User: The target is the enamine deaminase RidA (YjgF/YER057c/UK114 family) from Actinomycetes: MGVELVRGVKLSDVAEYAYASAVRGVVFTAGACPLDEEGRTVAVGDYVGQARQVMANLEVALRAAGSSLDGVAKTTVYVRSSEQADLVAVWKVVRAAFGGHDAPSTLLGVAALGYDDQLVEVEAVAVRH

The starting binder is a nanobody, numbered sequentially along its chain: EVQLVESGGGLVQAGGSLRLSCAASGFTVSDKDMTWYRQAPGKEREWVAAIFKGDVKIYADSVKGRFTISRDNSKNTVYLQMNSLKPEDTAVYYCNVHLITEKGYVKEYWGQGTQVTVSS

Expert: All structures and effects of edits described here are computed predictions, not measurements.

User: Do H98L and Y105R, both in the binder's CDR3, weaken binding?

Expert: Yes, predicted binding is much weaker. H98 hydrogen-bonds to and rests against the target's helical residues R52 and Q53, while Y105 lies against target K10. Leucine cannot make those hydrogen bonds, which may explain the loss, but the variant has no reliable pose to confirm it. The start remains the working design.

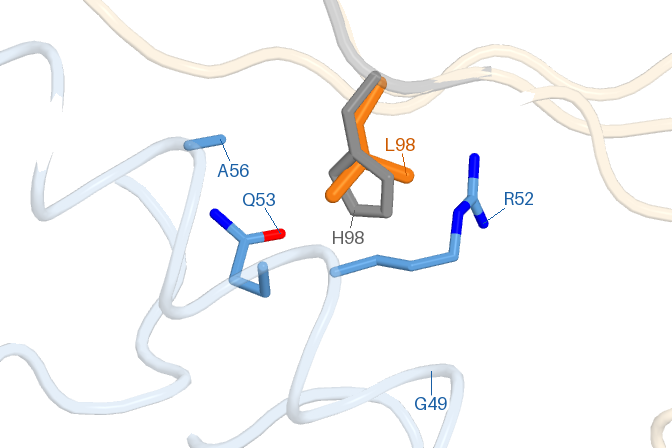
H98L laid onto the earlier pose, with the old side chain gray, the new one orange, and target G49, R52, Q53 and A56 blue. Only one of the repeated predictions is pictured each time, with dashes for its possible hydrogen bonds; only those that persist from model to model count as bonds in the text.

User: Does the D33Y, N96L, H98E variant weaken or strengthen association with the target?

Expert: It greatly weakens the predicted association and is dropped. All three original residues hydrogen-bond to target R52, D33 through its backbone. Glutamate might seem a natural partner for that arginine, yet this combination cannot be placed with confidence.

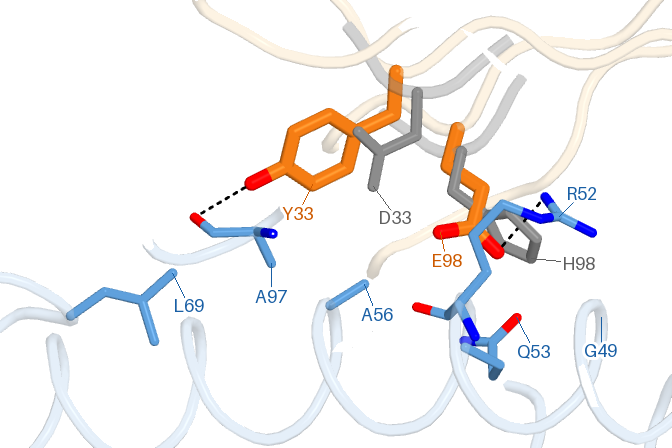
H98E and D33Y with target R52, Q53, A56 and A97.

User: How would T35S, N96K and I100V change engagement with the target?

Expert: They sharply weaken modelled engagement, so the working design stands. T35 and N96 hydrogen-bond to target R52, and I100 touches target V60. The new contacts are uncertain, but a lysine beside R52 plausibly brings crowding and charge repulsion.

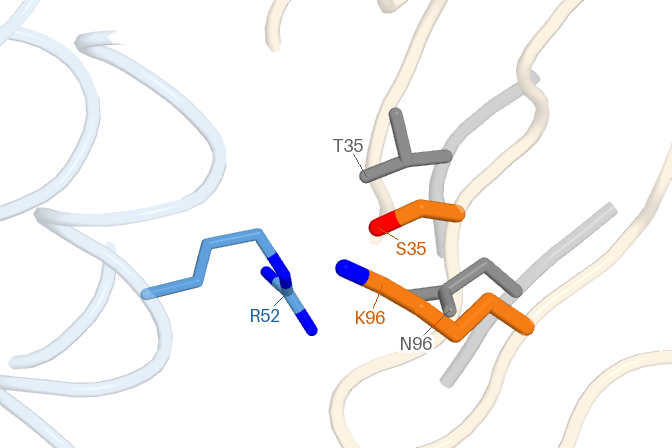
N96K and T35S with target R52.

User: Does F52L with V97D represent an improvement?

Expert: No, it is a large predicted regression and is discarded. In CDR2, F52 covers V93 and A96 on a target helix, whereas binder V97 only grazes target R52. No dependable pose emerges. Losing the ring may cost nonpolar contact, and aspartate may disturb the base of CDR3.

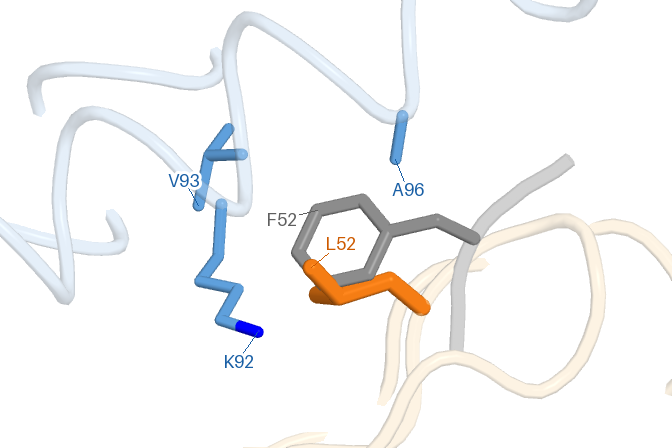
F52L with target K92, V93 and A96.

User: Do K53R, I58L and G104L weaken the interaction?

Expert: No, the predicted interaction tightens greatly, and this becomes the working design. In CDR2, K53 hardly reaches the target, but R53 forms a salt bridge with target D70 and hydrogen-bonds to the backbone of A97 and F98, as its broad guanidinium group allows. Position 58 keeps target K92 and trades V48 for V93. In CDR3, L104 lies against target R63 and A64, supplying a nonpolar side chain where glycine has none.

Elsewhere, binder K107 pairs with target E37, binder Y37 switches its hydrogen bond from target D46 to R52, and binder D33 loses its bond to R52. No single edit can take the credit.

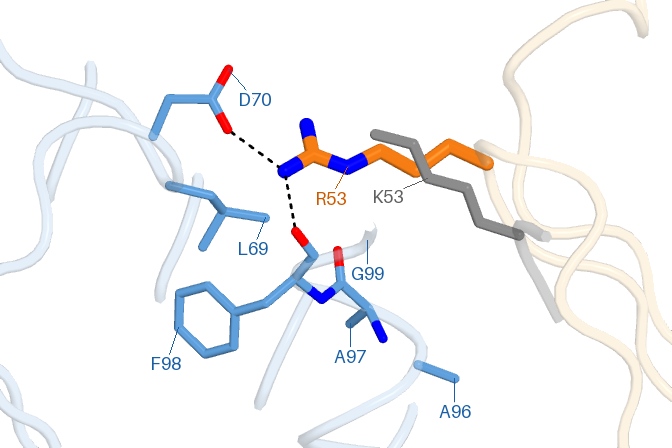
K53R with target D70, A97, F98 and G99.

User: Do D33P, K103E and K107R weaken binding?

Expert: No, they strengthen predicted binding, and all are carried forward. P33 gives up marginal contact with target R52 and A97, E103 only brushes target K10 as the lysine does, and R107 keeps the salt bridge to target E37. These contacts don't explain the gain, though removing a positive charge near K10 may help.

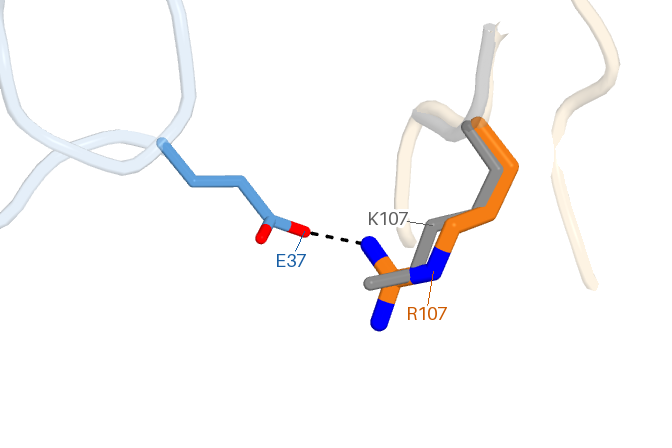
K107R with target E37.

User: Does F52L with R53K weaken or strengthen the association?

Expert: It weakens the computed association and is not kept. L52 still touches target V93 and A96 but misses A97. K53 loses both the salt bridge to target D70 and the contact with F98, suggesting that positive charge alone is not enough here.

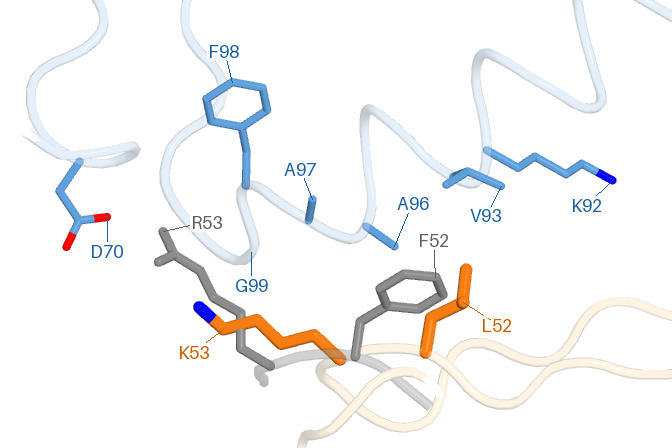
R53K and F52L with target D70, V93, A96, A97 and F98.

User: How would R53N, L104P and Y105I change engagement?

Expert: They are predicted to weaken it severely, leaving the working design unchanged. With no trustworthy pose, the reasons are inferred: asparagine is probably too short to reach target D70, and proline may bend CDR3 away from target R63 and A64. Isoleucine also removes the ring that lies against target K10.

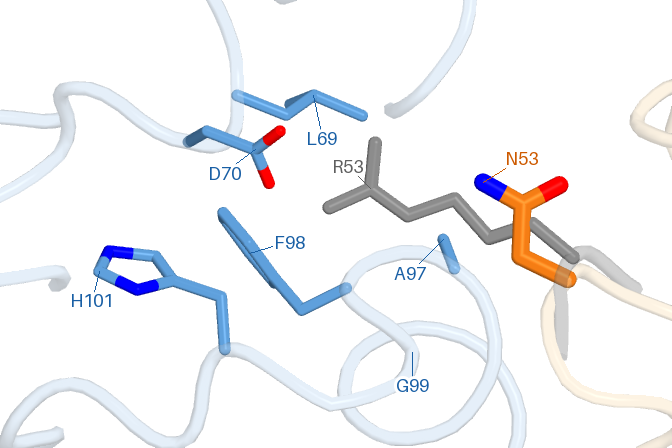
R53N laid onto the earlier pose, with target D70, A97, F98 and G99.

User: Is the R53Q, N96H, R107V variant an improvement?

Expert: No, it is a major regression in predicted binding and is set aside. H96 preserves the hydrogen bond to target R52, but neutral Q53 and V107 forfeit the salt bridges to target D70 and E37, respectively. Losing both charge pairs is a likely cause.

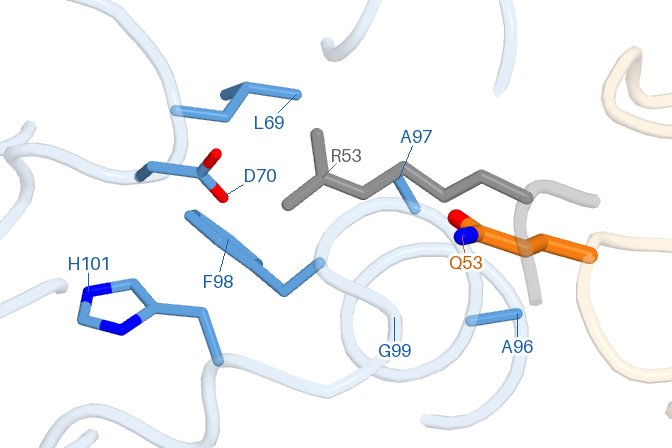
R53Q with target D70, A96, A97 and G99.

User: Do F52N, L104S and Y105H weaken the interaction?

Expert: Yes, the modelled interaction is far weaker, so none is retained. N52 touches only target A96, losing V93 and A97, and S104 leaves target R63 and A64 for K10. H105 adds a hydrogen bond to target E37, apparently too little to offset replacing two hydrophobic side chains with small polar ones.

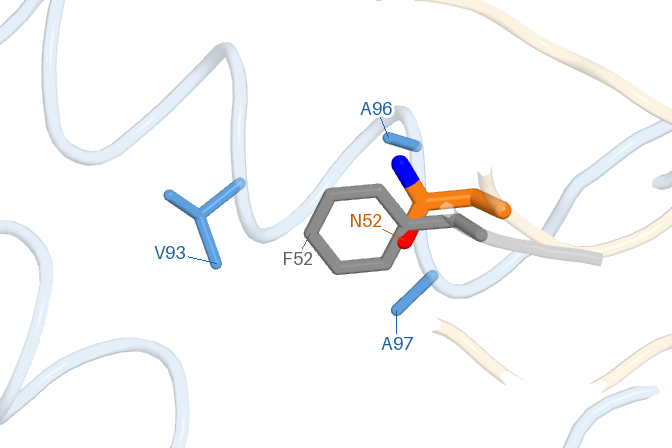
F52N with target V93, A96 and A97.

User: Do R53L, L58V and E103D weaken binding?

Expert: Yes, expected binding falls steeply, and the working design stays. L53 cannot pair with target D70 and loses F98, while the shorter V58 keeps target K92 but loses V93 and A96. A new backbone hydrogen bond from D103 to target K10 does not appear to compensate.

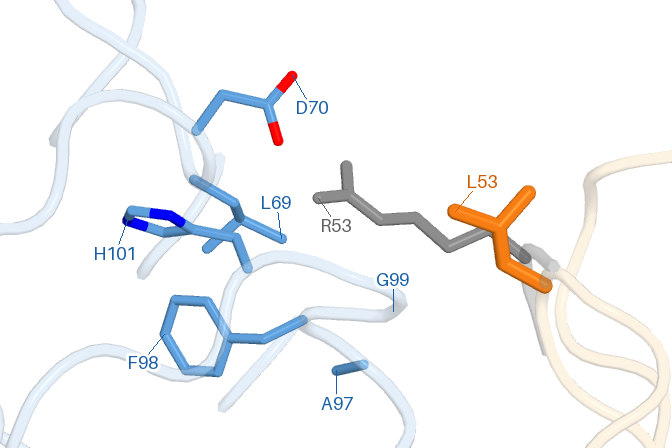
R53L with target D70, F98 and G99.

User: Does the F52W, N96R, Y105F variant weaken or strengthen the association?

Expert: It weakens the predicted association greatly and is rejected. Its placement is uncertain. Tryptophan may be too bulky where F52 meets target V93, A96 and A97, and R96 puts a like charge where asparagine bonds to target R52. F105 merely removes a hydroxyl from the ring beside target K10.

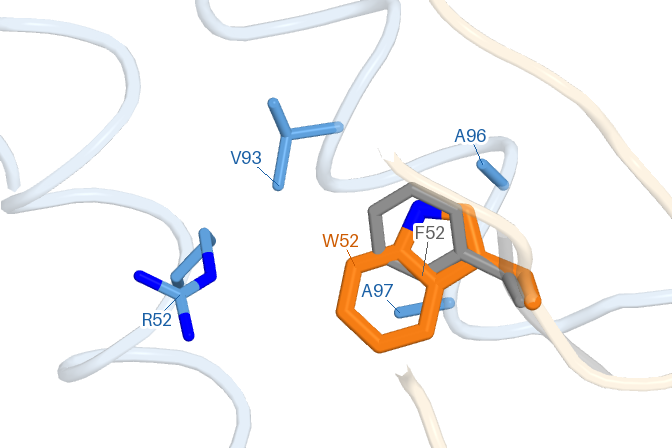
F52W laid onto the earlier pose, with target R52, V93, A96 and A97.

User: How would L58F, L104I and Y105R change engagement?

Expert: They weaken computed engagement, so this step is not adopted. F58 keeps target K92 but loses V93 and A96, and I104 shifts from target R63 and A64 to V60 and R63. R105 gains a salt bridge to target E37, while binder H98 loses its hydrogen bond to target Q53. Leucine's shape may matter at 58, 104 or both.

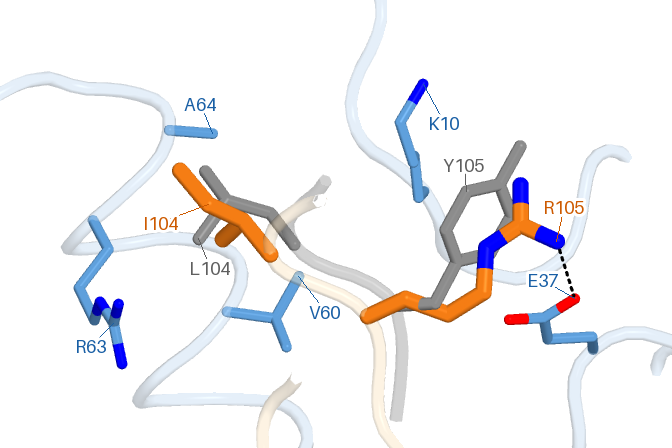
L104I and Y105R with target K10, E37, V60, R63 and A64.

User: Does N96T with Y105R represent an improvement?

Expert: Yes, it is a predicted improvement and becomes the working design. R105 stays against target K10 and adds a salt bridge to E37, which binder R107 also engages. T96 gives up the hydrogen bond to target R52, but binder H98 now rests against that arginine, and binder Y37 regains its bond to target D46. The new charge pair may help, as may a compact residue at 96, but neither edit is tested alone.

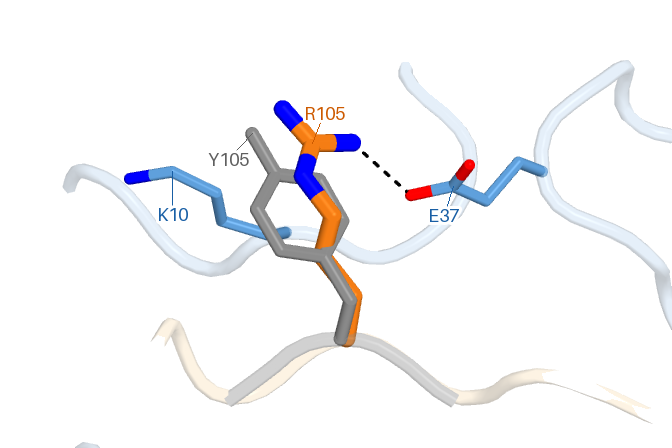
Y105R with target K10 and E37.

User: Do F52Y, L58D and R105W weaken the interaction?

Expert: Yes, the predicted interaction is much weaker, and they are dropped. Y52 loses target A97, and D58 exchanges nonpolar contact with target K92 and V93 for a salt bridge to K92. W105 touches target K10 and E37 but cannot form a charge pair. Binder R53 also loses its packing against target A97, F98 and G99. New salt bridges, including one from binder E108 to target R52, seem unable to repay these losses.

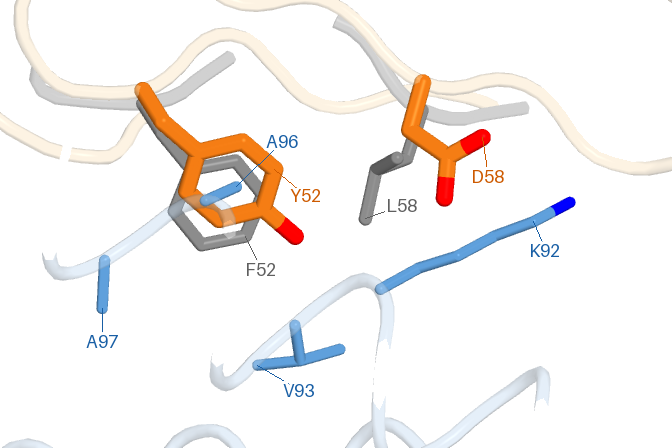
F52Y and L58D with target K92, V93, A96 and A97.

User: Which design is best overall?

Expert: The one carrying D33P, K53R, I58L, N96T, K103E, G104L, Y105R and K107R, which has a confidently modelled interface and is predicted to bind far better than the start: EVQLVESGGGLVQAGGSLRLSCAASGFTVSDKPMTWYRQAPGKEREWVAAIFRGDVKLYADSVKGRFTISRDNSKNTVYLQMNSLKPEDTAVYYCTVHLITEELRVREYWGQGTQVTVSS

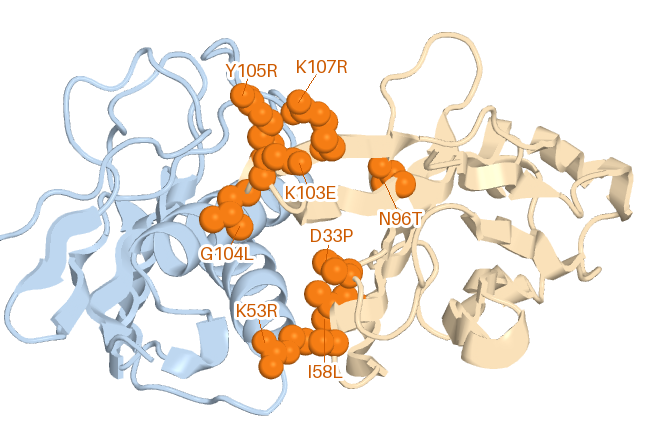
The final complex, with the target pale blue, the binder pale orange and the side chains that differ from the start as orange spheres.

User: What does this target want from a binder?

Expert: The predictions favor arginines facing its acidic residues: binder R53 at target D70, and binder R105 and R107 at target E37. Around target R52, they favor neutral hydrogen-bonding side chains, namely binder T35, Y37 and H98. They also favor well-fitted nonpolar groups on the target's helices: binder W47 on V48, F52 on V93, A96 and A97, L58 on K92 and V93, I100 and V106 around V60, and L104 on R63 and A64.

They argue against replacing the binder's F52, R53 or H98, putting a large or positive residue at 96, or exchanging the leucines at 58 and 104, even for other hydrophobic residues. Because every step combines edits, each of these preferences is an inference.